Substitutions in an antibody Fv against archaeal ribosomal protein uL23

The surface that this antibody Fv covers on uL23, a protein of the archaeal large ribosomal subunit, is built from helices, strands and adjoining loops. Much of it is hydrophobic, but it also presents glutamates, hydroxyl groups and backbone available for hydrogen bonding. All structures and changes in binding described here are computed predictions, with no measurement behind them.

Target sequence: MVLKHVLPSEKATLMIDAENKLPFVVDLRANRAEIKREVEIVFETPVKSVRTMISSKGKKKAIIEFEDEGKAKEVGTSLGIL

Starting Fv: VH: QVQLQESGPGLVKPSETLSLTCTVSGFSMLFASWHWVRQAPGKGLEWLGVIGILGNTNYNTPFTSRLTISVDTSKNQFSLKLSSVTAADTAVYYCAREVLMYIPHWGQGTLVTVSS VL: EIVLTQSPDFQSVTPKEKVTITCRASQSVSKYLHWYQQKPDQSPKLLIKHASTLLSGIPSRFSGSGSGTDFTLTINSLEAEDAATYYCQQTNSLPYTFGQGTKLEIK

Residues are numbered sequentially along each chain, so positions may differ from standard antibody numbering. Binder residues carry the prefix VH or VL, and residues without a prefix belong to the target.

In the starting model, VH F31 lies against target M1, L3, V42, F43 and L79, while VH L100 and VH M101 cover the stretch around E74. VL K31 and VL Y32 both engage E74 itself. Each step is made on the incumbent, the best design so far, and is judged against it.

1. VL Y32T reduces predicted binding. In the incumbent, this CDR-L1 tyrosine rests against target E74 and hydrogen bonds to it. The variant cannot be placed on the target with confidence, so its contacts are unknown. Threonine keeps a hydroxyl but holds it close to the backbone, probably too far from the glutamate, and it has no ring to pack with. The tyrosine stays.

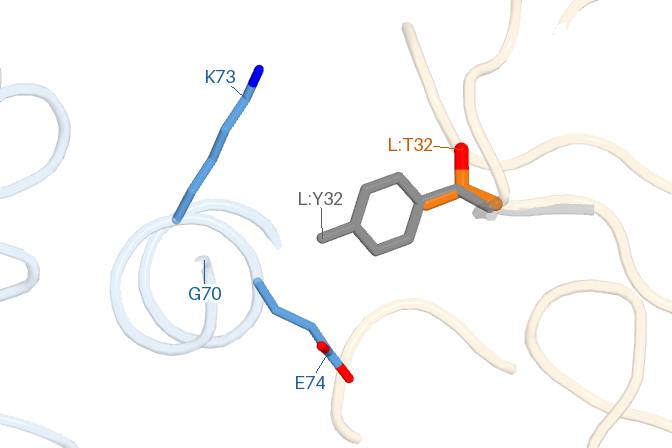
VL Y32T is shown with the old side chain in gray, the new one in orange and target G70, K73 and E74 in blue. Only one of the repeated predictions is pictured each time, with dashes for its possible hydrogen bonds; the description keeps to bonds found in a majority of the models.

2. With VH M101T, predicted affinity decreases. The CDR-H3 methionine lies across target K73, E74 and T77, where its flexible chain can meet the nonpolar parts of these polar residues. No reliable arrangement emerges for the variant. A short, branched threonine plausibly cannot span the same distance, and the substitution is dropped.

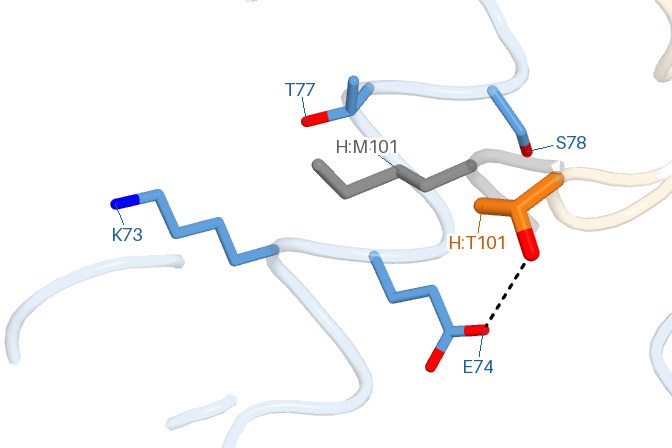
VH M101T is shown beside target K73, E74, T77 and S78.

3. VH M101R leaves predicted binding essentially unchanged. Arginine keeps the packing on target T77 but gives up that on K73 and E74. The binder also shifts, bringing VH I53 against L79. Read alongside the threonine result, this suggests that a long side chain with an aliphatic stem can serve here, although the new contact elsewhere may be offsetting a loss. The incumbent keeps its methionine.

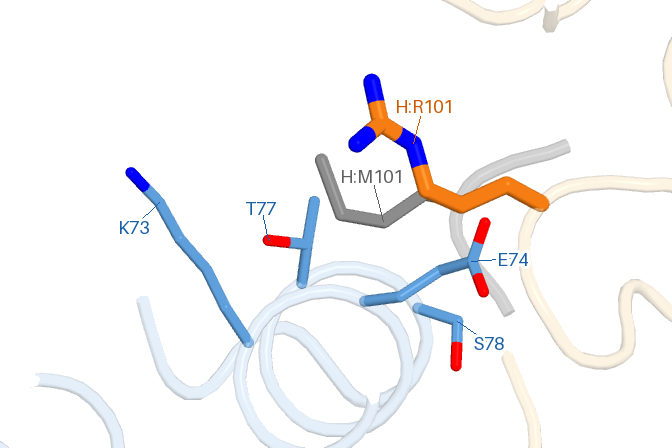
VH M101R appears with target K73, E74, T77 and S78.

4. Predicted affinity decreases with VL H50R. This CDR-L2 histidine only grazes target E74, and the variant has no dependable model, so the contacts do not explain the loss. Arginine may crowd the site or repel VL K31, which already pairs with E74. A positive charge near a glutamate is no guarantee of a gain, and histidine is retained.

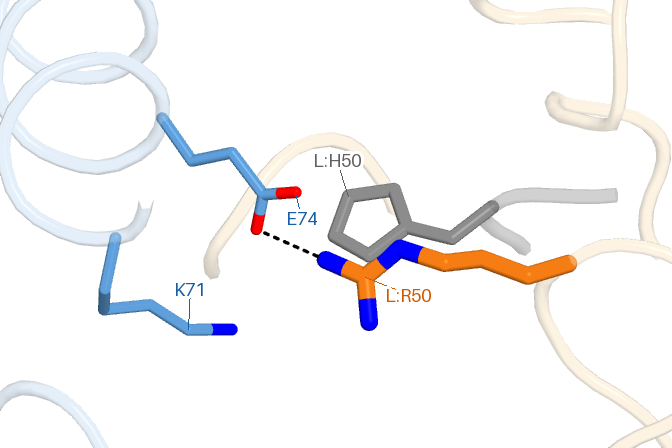
VL H50R is drawn near target K71 and E74.

5. After VL N92R, predicted binding is about the same. The CDR-L3 asparagine makes only marginal contact with target K73, and arginine finds no consistent partner. The position appears to lie at the rim of the interface, where a long charged side chain can face solvent. The starting design remains the incumbent.

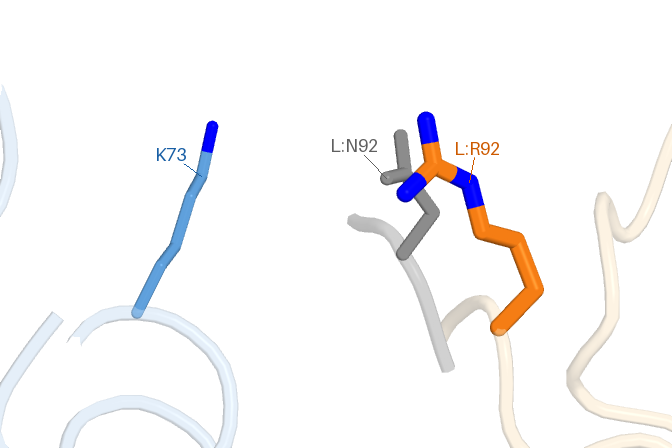
VL N92R is shown with target K73.

6. VL Y32H lowers predicted affinity. Histidine, unlike threonine, offers both an aromatic ring and a hydrogen bond donor, yet this variant also lacks a trustworthy bound structure. Its shorter reach may prevent it from both packing on target E74 and bonding to it as tyrosine does. Tyrosine is again kept.

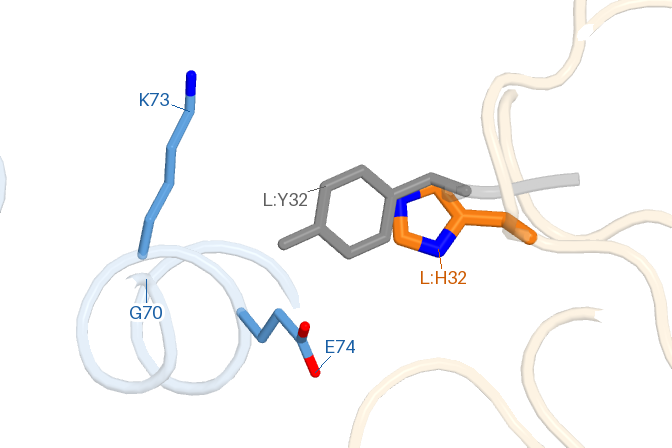
VL Y32H appears beside target G70, K73 and E74.

7. VH V99L + VH L100P greatly improves predicted binding. In CDR-H3, VH V99 only brushes target S78, whereas the leucine replacing it packs against E44. VH P100 preserves the packing of VH L100 on F43, E74 and V75, but loses a backbone hydrogen bond to S78. The binder settles into a shifted position: VH F27 meets I41, and VH S33 and VH R97 gain hydrogen bonds to the backbone of S78 and V42, respectively. Proline restricts backbone motion and may favor a loop shape that fits this surface, but the effects of the two substitutions cannot be separated. Both are carried forward in the new incumbent.

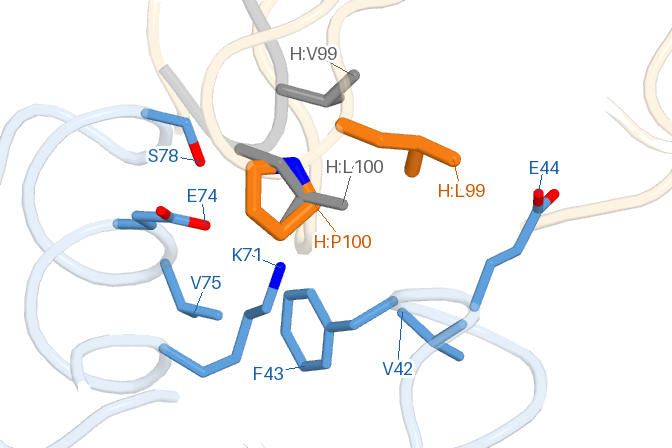
VH V99L + VH L100P is shown among target F43, E44, E74, V75 and S78.

8. Predicted binding is sharply reduced by VH F27T + VH M101D. In the incumbent, VH F27 of CDR-H1 covers target I41 and V42, and VH M101 lies on E74 and T77. The variant's placement is uncertain. Threonine would supply less hydrophobic surface, while aspartate would put a short, negatively charged side chain near E74. Either could account for the loss, and neither is kept.

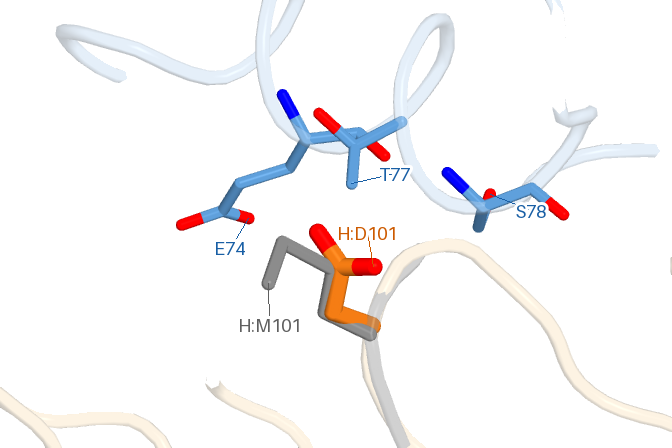
VH M101D is shown near target E74, T77 and S78, with the variant laid onto the earlier design's pose.

9. VH F31W decreases predicted affinity. The CDR-H1 phenylalanine now sits among target M1, L3, K4, H5, F24, V42 and F43, a largely hydrophobic patch. Tryptophan keeps all these neighbors and adds L79, so the contacts alone do not explain the result. The larger ring may fit with some strain or bury its polar NH without a partner. Touching more of the target need not mean fitting it better, and phenylalanine stays.

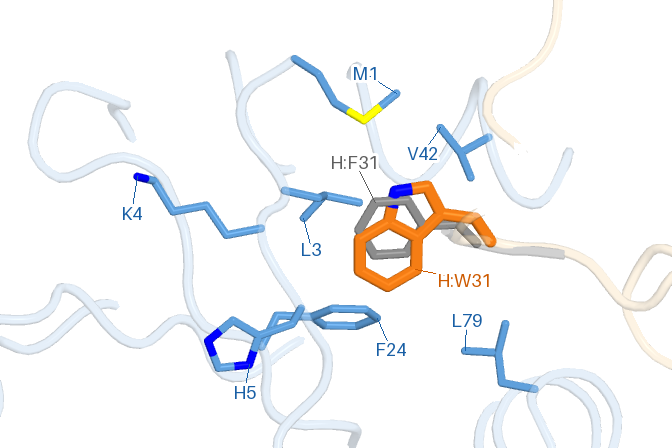
VH F31W is drawn with target M1, L3, K4, H5, F24, V42 and L79.

10. With VH L99V + VL K31N, predicted binding is reduced. Valine still packs against target E44, and VH H105 gains a hydrogen bond to that glutamate. The asparagine, however, makes no lasting contact in place of the salt bridge from VL K31 to E74. Losing the charge pair is a plausible cause, though the valine may contribute too. The incumbent stands.

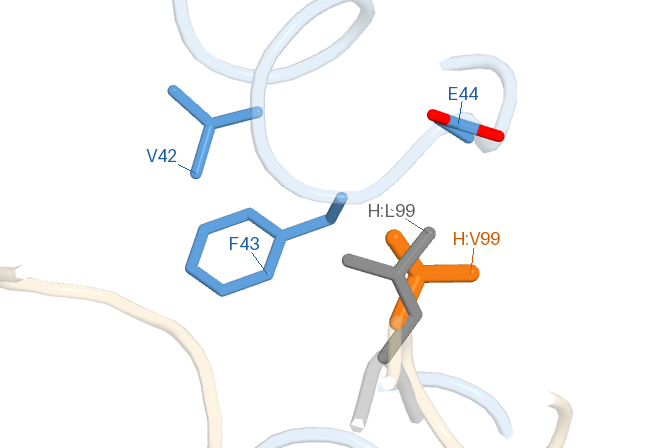
VH L99V appears beside target V42, F43 and E44.

11. VH L99W + VH P100R causes a large decrease in predicted affinity. The incumbent's leucine rests on target E44 and its proline on F43, E74 and V75, but no convincing complex is obtained with their replacements. Two bulky side chains may overfill the space, and arginine both removes proline's constraint and brings a charge toward hydrophobic residues. The pair is discarded.

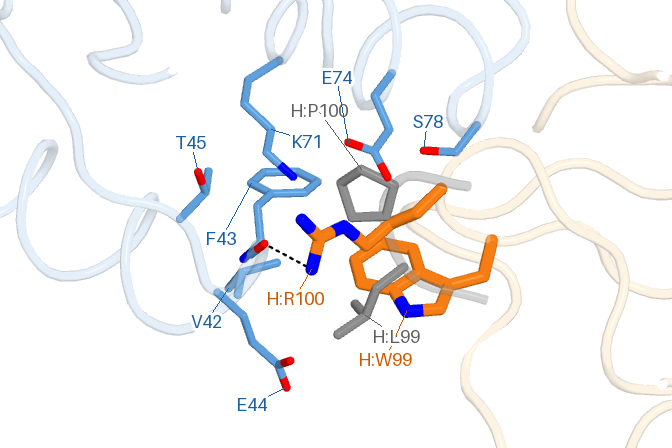
VH L99W + VH P100R is shown with target V42, F43, E44, E74 and S78.

12. Predicted binding falls steeply with VH L30Y + VL Y32N. VH L30 makes only glancing contact with target K4, whereas VL Y32 still packs on and hydrogen bonds to E74. The new contacts cannot be assigned reliably. Removing the VL tyrosine is a likely contributor, given steps 1 and 6, but the added bulk in CDR-H1 could also matter. Neither substitution is retained.

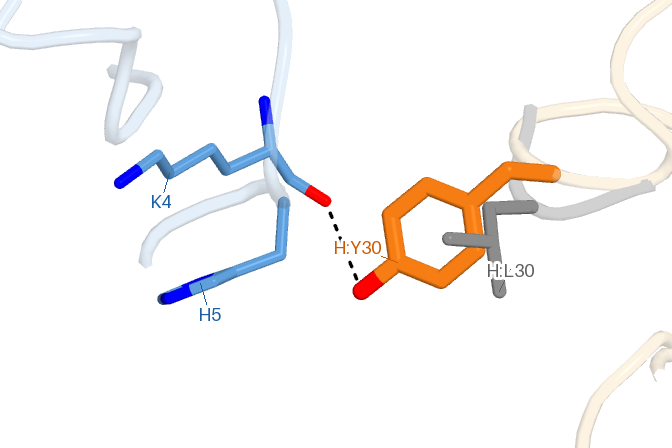
VH L30Y is drawn next to target K4 and H5.

13. VH A32S increases predicted affinity. Alanine and serine alike make only faint contact with target L79 from this CDR-H1 position, and elsewhere VH F27 loses its packing on I41. These contacts do not account for the gain. The added hydroxyl might influence the shape of the loop, but that is conjecture. The variant becomes the incumbent.

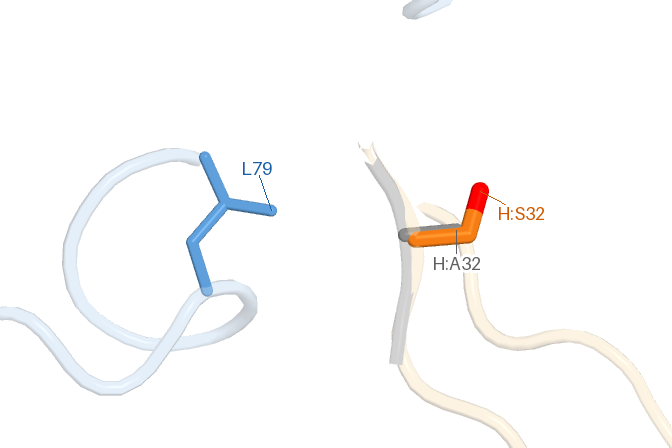
VH A32S is shown beside target L79.

14. Predicted binding is improved by VH L99S. In the incumbent, the leucine packs on target E44 and makes a backbone hydrogen bond to S78, while serine scarcely reaches either. VH S28 also loses contact with M1. The gains lie in CDR-H2: VH I53 forms a backbone-to-backbone hydrogen bond with L79, VH L54 packs against I81, and VH N56 bonds to the backbone of G80. A smaller residue in CDR-H3 may therefore let another loop seat more closely. The serine is carried forward.

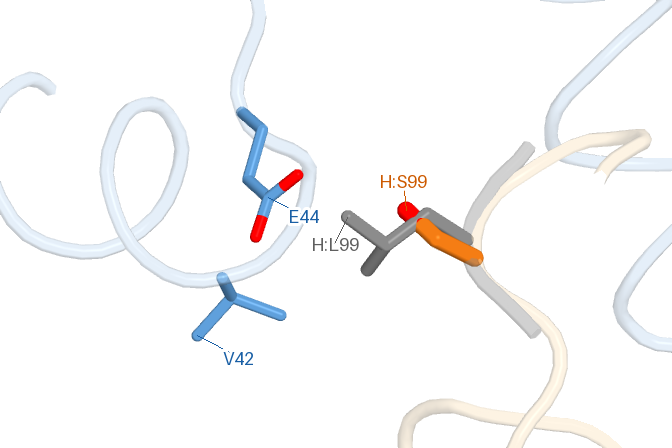
VH L99S appears with target V42 and E44.

15. VH F31K + VH E98K greatly reduces predicted binding. VH F31 is surrounded by target M1, L3, K4, H5, V6, F24, V42 and F43, and VH E98 in CDR-H3 both touches and hydrogen bonds to S78. How the variant would sit is unresolved. One lysine would bring a charge into a mostly nonpolar site, and the other would reverse a charge and remove a hydrogen bond acceptor. Both are plausible penalties, and the incumbent is retained.

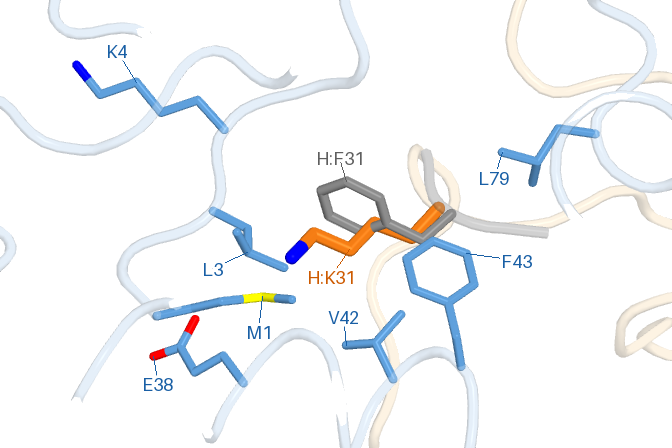
VH F31K is shown among target M1, L3, K4, V42, F43 and L79, with the variant laid onto the earlier design's pose.

16. With VH I53Y + VH S99V, predicted affinity decreases. VH I53 packs on target V6, L79 and I81 and shares a backbone hydrogen bond with L79, but tyrosine keeps only the L79 packing. Valine restores packing on E44, VH F27 regains I41, and VH S28 and VH L30 meet M1. Meanwhile VH F31 loses V42, and VH L54 loses P8 and I81. This partly reverses step 14 and suggests that close seating of CDR-H2 outweighs the contacts gained, although either substitution could be responsible. Both are dropped.

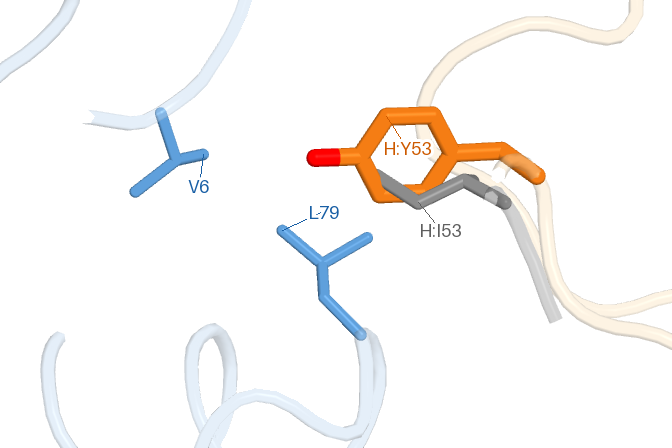
VH I53Y is shown near target V6 and L79, with the old binder laid onto the new pose.

The best design overall is the incumbent from step 14, which differs from the start by VH A32S + VH V99S + VH L100P. Its predicted binding is greatly improved over the start, and its interface is modelled with confidence.

Final Fv: VH: QVQLQESGPGLVKPSETLSLTCTVSGFSMLFSSWHWVRQAPGKGLEWLGVIGILGNTNYNTPFTSRLTISVDTSKNQFSLKLSSVTAADTAVYYCARESPMYIPHWGQGTLVTVSS VL: EIVLTQSPDFQSVTPKEKVTITCRASQSVSKYLHWYQQKPDQSPKLLIKHASTLLSGIPSRFSGSGSGTDFTLTINSLEAEDAATYYCQQTNSLPYTFGQGTKLEIK

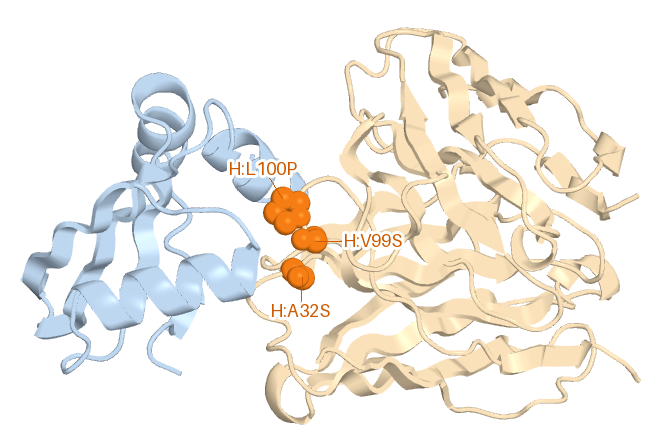
The final complex is shown with the target in pale blue, the binder in pale orange and the side chains that differ from the start as orange spheres.

The predictions favor a binder that combines fitted hydrophobic packing with well-placed polar groups. VH F31 occupies the patch around target L3, F24, V42 and F43, where phenylalanine is preferred to tryptophan. The aliphatic VH I53 and VH L54 together cover V6, P8, L79 and I81, and VH F27 rests on V42. Hydrogen bonds run from VH S33, VH N56 and VH R97 to the target backbone, from VH E98 to S78, and from VH Y102 to E44, although none of these is tested in isolation.

Around target E74, the favored arrangement is a salt bridge from VL K31, the ring and hydroxyl of VL Y32, and a long side chain, methionine or arginine, at VH position 101. Serines at VH positions 32 and 99 are preferred despite little direct contact, alongside VH P100 against V75. The predictions argue against shortening VL Y32 or VH M101, enlarging VH F31 and replacing VL H50 with arginine. Less certainly, because the evidence comes from paired substitutions, they also disfavor charges at the hydrophobic contacts and added bulk at VH positions 53, 99 and 100.